Q: The target is a TusA family sulfurtransferase protein from Chloroflexota: MNNSQSAITLDMRGEICPTPLIKAMEAMKGAEKGQSIDMITDFLPAILTVSNAALKEGWNINVELIAEKEWIVRLIPVANKT

The starting binder is a nanobody, numbered sequentially along its chain: QVQLQESGGGLVQAGGSLRLSCAASGTIFQMIISGWYRQAPGKEREFVATIMADGYTDYADSVKGRFTISRDNAKNTVYLQMNSLKPEDTAVYYCAVLASDEENRGRLWVYWGQGTQVTVSS

Backbone model:
């Protein structure tokens, strides 16, 4: 089954804890099977906090610097076979 | 696999200083982000300080001007210099890193240390 689809985008620039974590957890709960989440942030500590929560929920992580003091954190779902 | 070991905690009087170290070992390819978090009894773990590989740093407001995070890339080690310590700084301090290892350079993982106790007496 093909699980490709558009990523959920969370624009968290200007946000500090706890908002990035809350929004990322909401997005992970609301994501369809196979749907990834792209979080944009300029608050470095959020990357560690969100990544830790995502790994606990069974997601993989990719982080890139996309502009000065701006990162994209990609939460990538791990495929489940049933 | 990556393992983190914190050291440098202990008992200190208010106004004193401590330096925490976090040594990362194993098959690390690159540490992207390193940080310190703390957890006091009965409280949630909170952010203290972070540092990127390029040297950019961020601090919790409660520790700005008193704490300094740094890293030694050659040793894969992260430090937290804690000055002007207060009783409210009492907590278990945890090191965390976002890193890739040699077996999968395209993926990042968060690794946590087991923690080191810091106790600041009044």
């Amino acid at each position: 089954m093909n699980n490709s689809q558009s990523a959920i985008t969370l624009d968290m620039r200007g946000e500090i804890c706890p908002t990035p974590l809350i929004k990322a957890m909401e997005a992970m709960k609301g994501a369809e099977k196979g749907q990834s989440i792209d979080m944009i942030t300029d608050f470095l500590p959020a990357i560690l906090t969100v990544s830790n929560a995502a790994l606990k929920e069974g997601w993989n992580i990719n982080v890139e610097l996309i502009a000065e003091k701006e990162w994209i954190v990609r939460l990538i779902p791990v495929a489940n076979k049933t | 696999q990556v393992q983190l070991q914190e050291s440098g905690g202990g008992l200190v009087q208010a106004g004193g200083s401590l330096r925490l170290s976090c040594a990362a070992s194993g098959t690390i390819f690159q540490m992207i982000i390193s940080g310190w978090y703390r957890q006091a009894p009965g409280k949630e773990r909170e952010f203290v300080a972070t540092i990127m590989a390029d040297g950019y740093t961020d601090y919790a407001d409660s520790v700005k001007g008193r704490f300094t995070i740094s890293r030694d890339n050659a040793k894969n080690t992260v430090y937290l210099q804690m000055n002007s310590l207060k009783p409210e700084d009492t907590a278990v301090y945890y090191c965390a890193v976002l890193a890739s290892d040699e077996e999968n350079r395209g993926r990042l993982w968060v690794y946590w240390g087991q923690g080191t106790q810091v106790t600041v007496s009044s």

How do the two sit together?

A: Every structure and effect here is a prediction, with no binding measurements behind it. The nanobody covers a helical stretch of the target and the neighbouring strands. Binder I33 in CDR1 touches target L44, I47 and L48, while CDR2 lies against target L44, P45 and W71. CDR3 reaches target S51, N52, L55 and V63. In the framework, binder Y37 hydrogen-bonds to the target's P45 backbone, and binder W112 to its N52.

Q: Call the best design so far the parent. The first variant is T50→E/Y56→L/A96→V. In CDR2, T50 touches target P45, and Y56 touches target L44, K69 and W71; A96 in CDR3 grazes target L48. Does the variant hold on more tightly?

A: Seemingly not; its predicted grip loosens. No reliable pose emerges. A charge beside proline or the loss of the tyrosine ring could be costly, but the swaps cannot be separated.

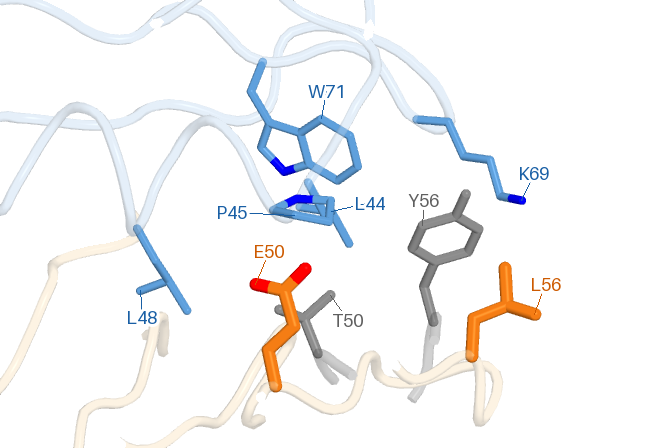
T50→E and Y56→L near target L44, P45, L48, K69 and W71, with old side chains gray, new ones orange and target residues blue. The close-ups each come from a single predicted structure, whose polar contacts are dashed; the text goes by what most predictions agree on, which may be fewer bonds.

Q: Next is I33→V/G106→R/L108→Y. I33 sits on target L44, I47 and L48. In CDR3, G106 has no steady partner and L108 touches target V63. Tell me plainly whether this helps or harms binding.

A: It helps in the prediction, and becomes the parent. V33 keeps only target L48, and R106 has no steady contact. Y108 forms a backbone-to-backbone hydrogen bond with target V63 and leans on W71, while binder R45 gains a hydrogen bond to target N52. Anchoring CDR3 to the strand may explain the gain, though no swap can claim it alone.

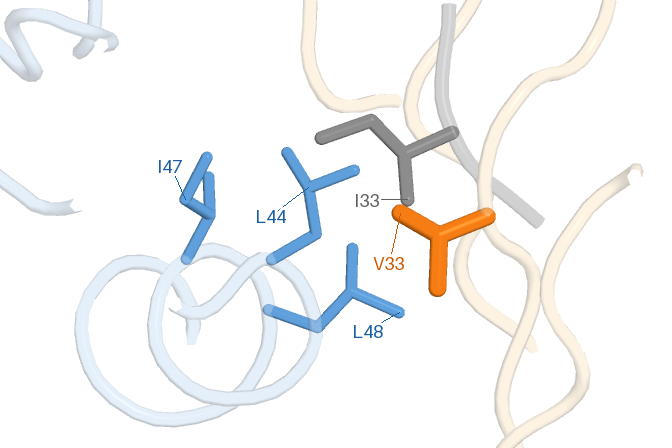
I33→V beside target L44, I47 and L48.

Q: G35 in CDR1 just brushes target L48, and L98 in CDR3 rests on target I47 and V63. Does G35→D/L98→F leave binding unchanged?

A: No, predicted binding drops sharply, and the binder's placement becomes uncertain. Aspartate may bury a charge against leucine, or phenylalanine may crowd the interface.

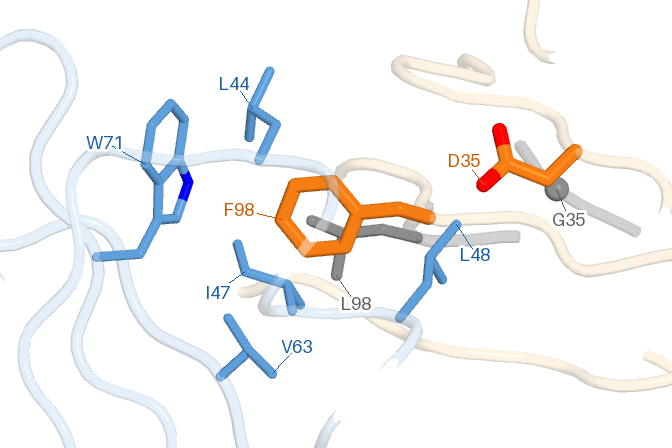
L98→F and G35→D with target L44, I47, L48, V63 and W71.

Q: L98→A/W109→I changes that same leucine and a CDR3 tryptophan lying against target N62. Can it out-bind the parent?

A: Yes, it is predicted to, and both swaps carry forward. A98 only skims target I47 and L48, and I109 has no steady partner. Elsewhere, binder V33 gains target P45 and R106 gains target L65, though V110 loses target L48. Shedding bulk perhaps lets the loop settle along the strand.

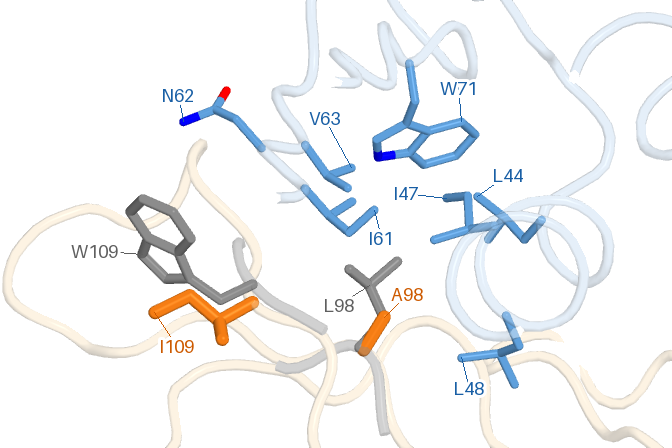
L98→A and W109→I among target L44, I47, L48, I61, N62, V63 and W71.

Q: In S34→T/D54→W/A96→K, S34 of CDR1 grazes target L48, D54 of CDR2 has no steady contact, and A96 now rests on L48. Is the hold any tighter?

A: Seemingly not; the predicted hold is much looser, with no dependable pose. A long, charged lysine against leucine is a plausible cause, although the other swaps may contribute.

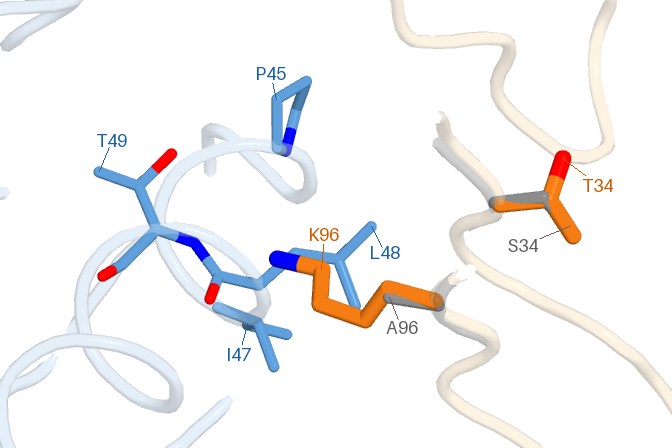
A96→K and S34→T near target P45, I47, L48 and T49, with the variant laid onto the earlier design's pose.

Q: Consider V33→L/M52→A/A98→L. V33 touches target L44, P45 and L48, M52 in CDR2 touches L44 and P45, and A98 skims I47 and L48. Does this help or harm?

A: It harms predicted binding greatly, and the pose shifts. L33 retains only target L48, A52 has no steady contact, and L98 meets target V63. Binder I32 loses target L44, Y37 its hydrogen bond to the target's T49 backbone, and binder E44 its salt bridge to target K56. The added leucine bulk may push the binder out of position.

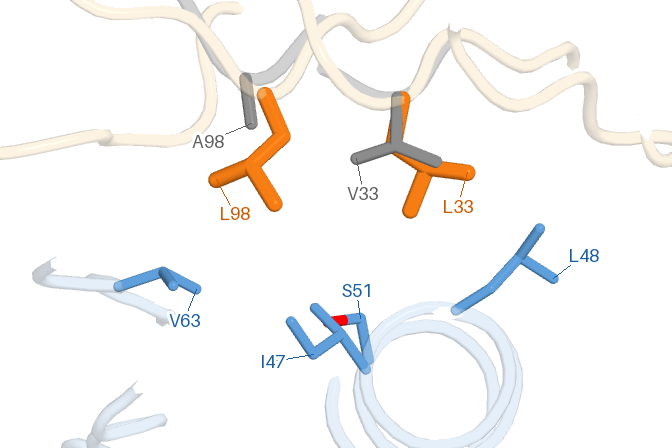
V33→L and A98→L near target I47, L48, S51 and V63, with the old binder laid onto the new pose.

Q: A96→L alters only the alanine against target L48. Does binding stay the same?

A: No, computed binding falls steeply, and no trustworthy pose is found. Leucine is chemically suited to another leucine, so the likely problem is room.

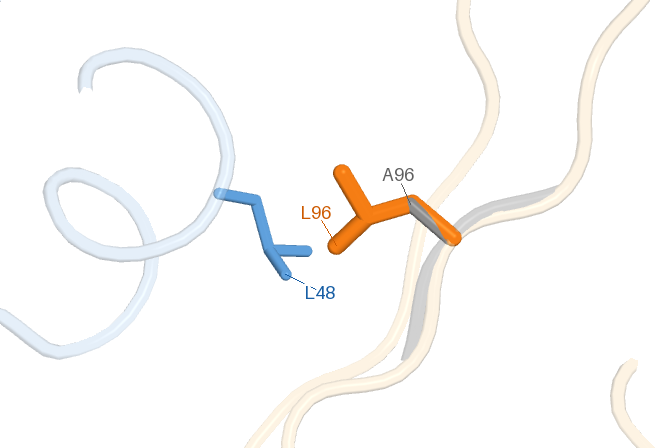
A96→L beside target L48, with the variant laid onto the earlier design's pose.

Q: And V33→L alone, where valine meets target L44, P45 and L48? Can it beat the parent?

A: No, it is predicted to fall far short. L33 touches target L44, I47 and L48, and binder R107 and V110 pick up target N62 and L48 respectively. But binder I32 loses target L44, M52 loses P45, and R106 loses L65. The longer side chain apparently makes its own contacts at the expense of others.

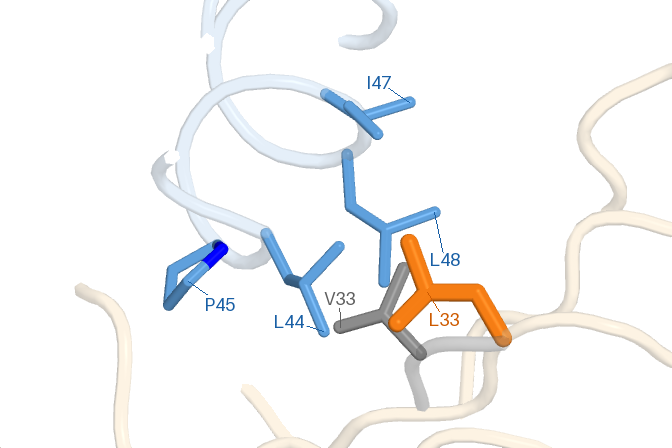
V33→L against target L44, P45, I47 and L48.

Q: R106 now lies on target L65, pairing backbone to backbone and making a further hydrogen bond to that backbone. Y108 pairs with target V63 and touches W71. Does R106→E/Y108→M grip more tightly?

A: Seemingly not; the modelled grip is far weaker and the pose unresolved. Glutamate may be repelled by nearby target E64, and methionine lacks a ring to lay against W71. Either could unsettle the strand pairing.

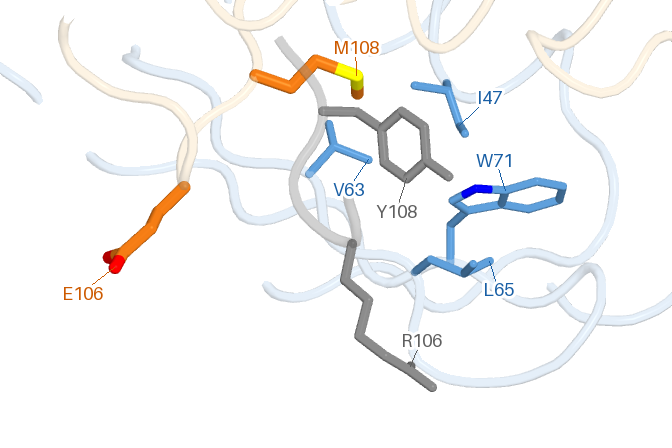
Y108→M and R106→E near target I47, V63, L65 and W71.

Q: R106→S changes just that arginine on target L65. Plainly, help or harm?

A: Harm, by the prediction. Serine keeps the backbone pairing and still touches L65, but the additional hydrogen bond goes, and binder V33 loses target P45. Arginine's side chain seems to add something beyond the pairing.

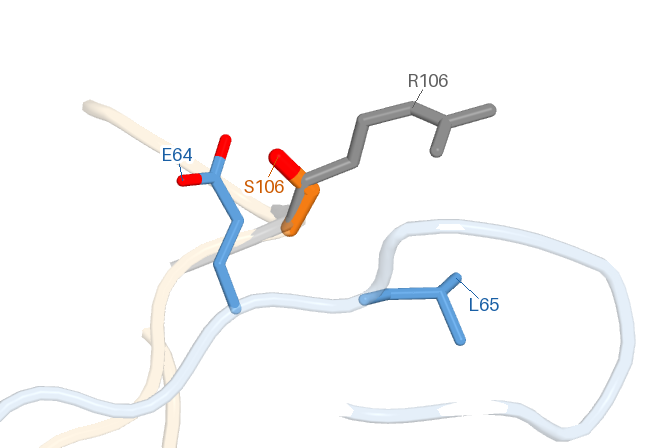
R106→S beside target E64 and L65.

Q: M52 touches target L44 and P45, while I109 has no steady contact. Does M52→F/I109→D leave binding as it is?

A: No, it is expected to go down a long way. F52 touches the same residues and D109 grazes target I61 and N62, but binder V33 and T50 both lose target P45. The rigid ring may hold its neighbours away, though the new charge could also matter.

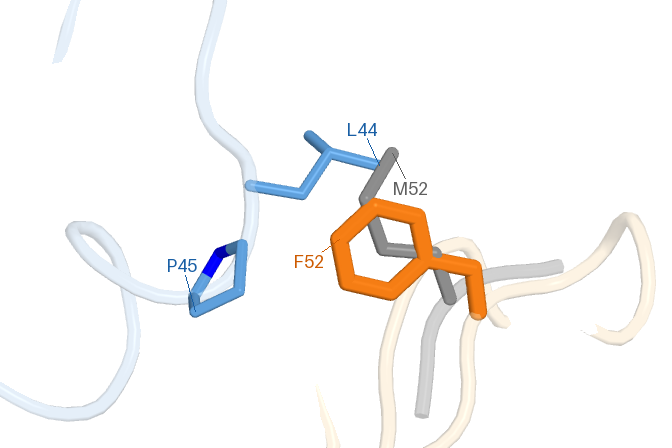
M52→F against target L44 and P45.

Q: Y108→Q replaces the tyrosine on target V63 and W71. Can this variant outdo the parent?

A: No, it falls well short in the prediction, with no convincing pose. Glutamine has the same backbone to offer, which suggests that the pairing needs support from a side chain suited to this hydrophobic patch.

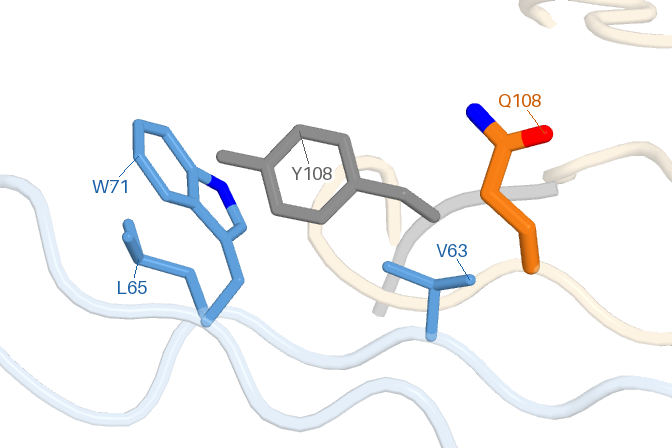
Y108→Q near target V63, L65 and W71.

Q: R107 in CDR3 makes only glancing contact with target V63 and E64. Does R107→S tighten the hold?

A: Seemingly not; the computed hold loosens greatly. S107 brushes target N62, V63 and E64, and binder V110 gains target I61. In CDR1, however, I32 loses target L44, and V33 loses L44 and P45. The local contacts do not explain so large an effect.

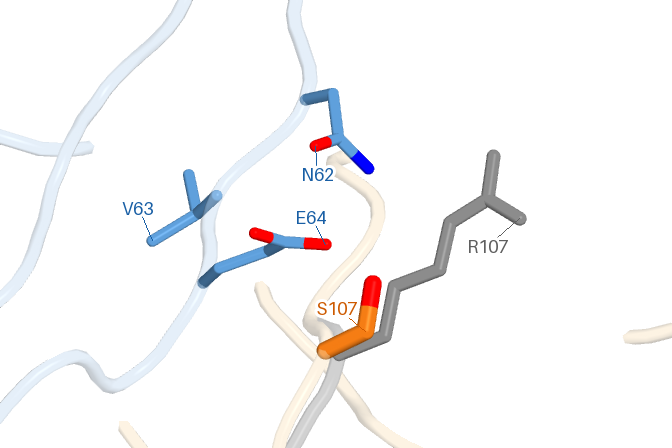
R107→S beside target N62, V63 and E64.

Q: I32→M/R106→N/Y108→Q changes a CDR1 residue on target L44 and W71, along with the residues paired to target L65 and V63. Does it help or harm?

A: It does heavy harm to predicted binding, leaving the pose in doubt. Y108→Q is very damaging by itself, so this says little about the other swaps.

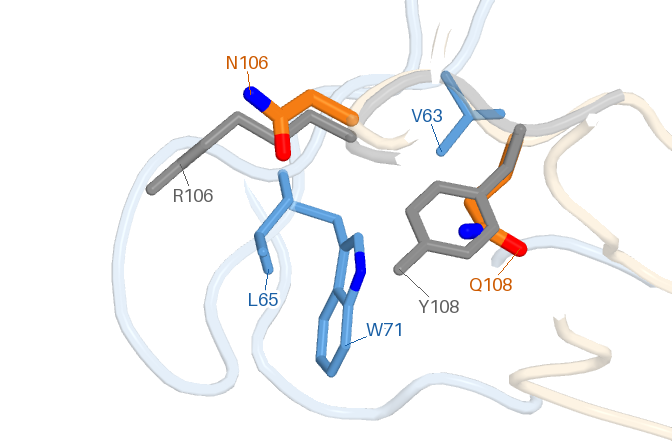
Y108→Q and R106→N near target V63, L65 and W71.

Q: D58 in CDR2 has no steady target contact in the parent. Is binding unchanged with D58→F?

A: No, predicted binding goes up, and this is the new parent. F58 settles on target F43 and P45. Binder R106 also gains a salt bridge to target E64, while V33 loses target P45. An aromatic ring probably suits the target's phenylalanine and proline better than a carboxylate does.

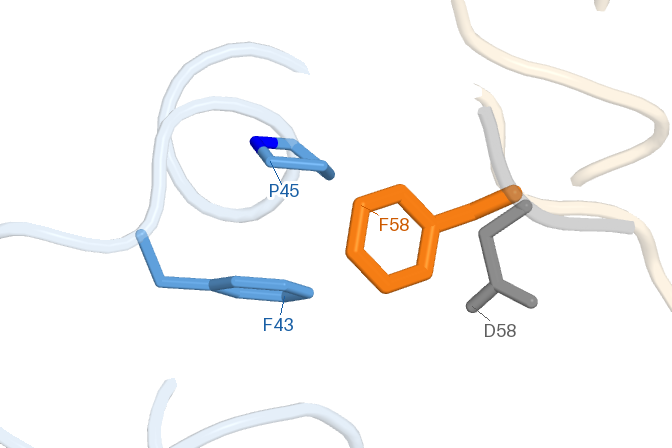
D58→F against target F43 and P45.

Q: M52→T swaps the methionine on target L44 and P45. Can it out-bind the parent?

A: Yes, as modelled, and it is kept. T52 touches only target L44, and the salt bridge from binder R106 to target E64 disappears. The contacts alone do not account for the gain; a compact, less flexible side chain may simply fit better.

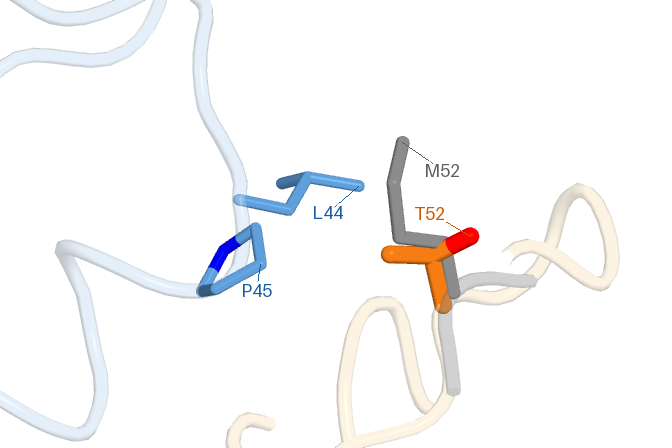
M52→T beside target L44 and P45.

Q: G35→Q puts a side chain where glycine barely reaches target L48. Does it hold on more tightly?

A: Seemingly not; the predicted grip slackens considerably. Q35 touches target L48 and hydrogen-bonds to T49 and the P45 backbone. Binder Y56 gains target F43 and P45, and A98 gains L48. Yet binder Y37 loses target L48 and its hydrogen bonds to T49. Glutamine appears to displace a more valuable partner.

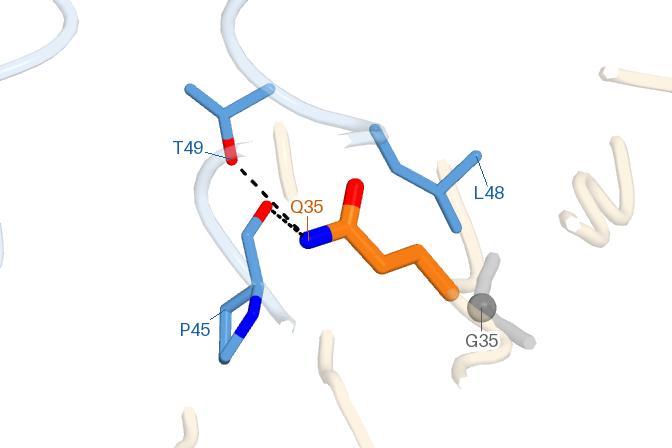
G35→Q with target P45, L48 and T49.

Q: T52 rests on target L44. Does T52→F help or harm?

A: It harms predicted binding severely, and no clear pose remains. As with the earlier phenylalanine here, the ring is probably too bulky.

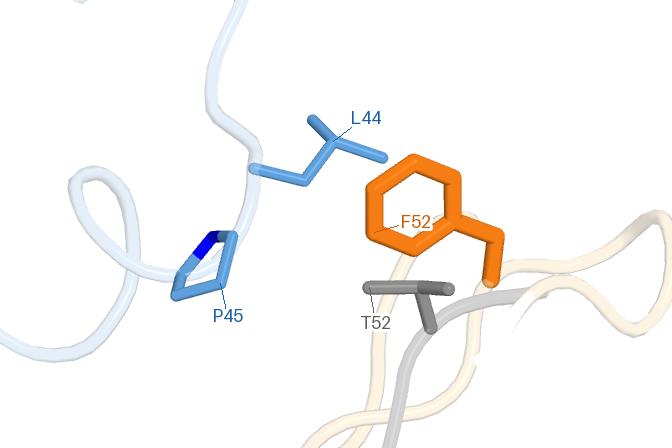
T52→F near target L44 and P45.

Q: In G35→L/A96→W/V97→L, A96 lies on target L48, which G35 and CDR3's V97 only graze. Does binding stay put?

A: No, computed binding falls a long way, without a credible pose. All three swaps add bulk around the same leucine, so crowding is likely, though the blame cannot be divided.

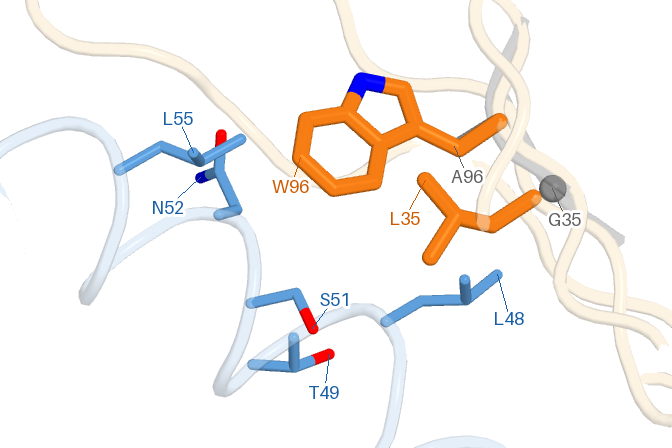
A96→W and G35→L near target L48, T49, S51, N52 and L55, with the variant laid onto the earlier design's pose.

Q: Which design comes out best overall?

A: The one carrying I33→V/M52→T/D58→F/L98→A/G106→R/L108→Y/W109→I. It is predicted to bind far better than the start, with a confidently modelled interface.

Its sequence is: QVQLQESGGGLVQAGGSLRLSCAASGTIFQMIVSGWYRQAPGKEREFVATITADGYTFYADSVKGRFTISRDNAKNTVYLQMNSLKPEDTAVYYCAVAASDEENRRRYIVYWGQGTQVTVSS

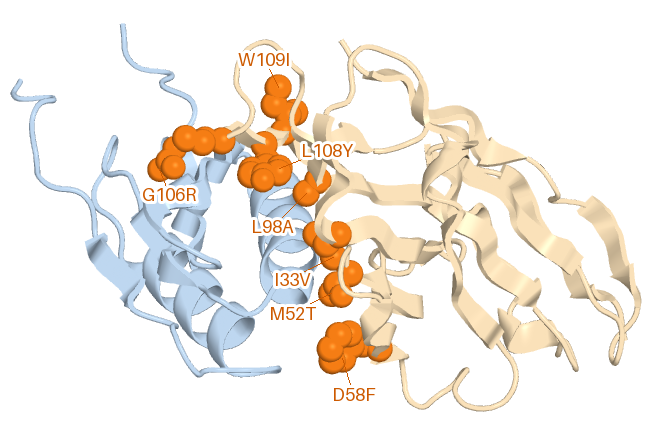
The final complex, with the target pale blue, the binder pale orange and side chains that differ from the start as orange spheres.

Q: What does this target want from a binder?

A: The predictions favor small side chains around target L48: valine at binder 33, glycine at 35 and alanine at 96. Alanine at 98 fits that pattern, though it is never tested alone. On target F43, L44 and P45, they favor a compact threonine at binder 52 and a phenylalanine at 58, with I32 and T50 completing the cover.

Along the target's strand, they favor CDR3 backbone pairing with V63 and L65, supported by tyrosine at binder 108 against target W71 and by arginines at 106 and 107. The framework contributes too: binder Y37 bonds to target T49, R45 bonds to target N52, E44 forms a salt bridge with target K56, and W112 rests on target N52 and L55.

They disfavor added bulk near target L48, phenylalanine at binder 52, glutamine at 108, serine in place of either arginine, and new contacts that displace established ones.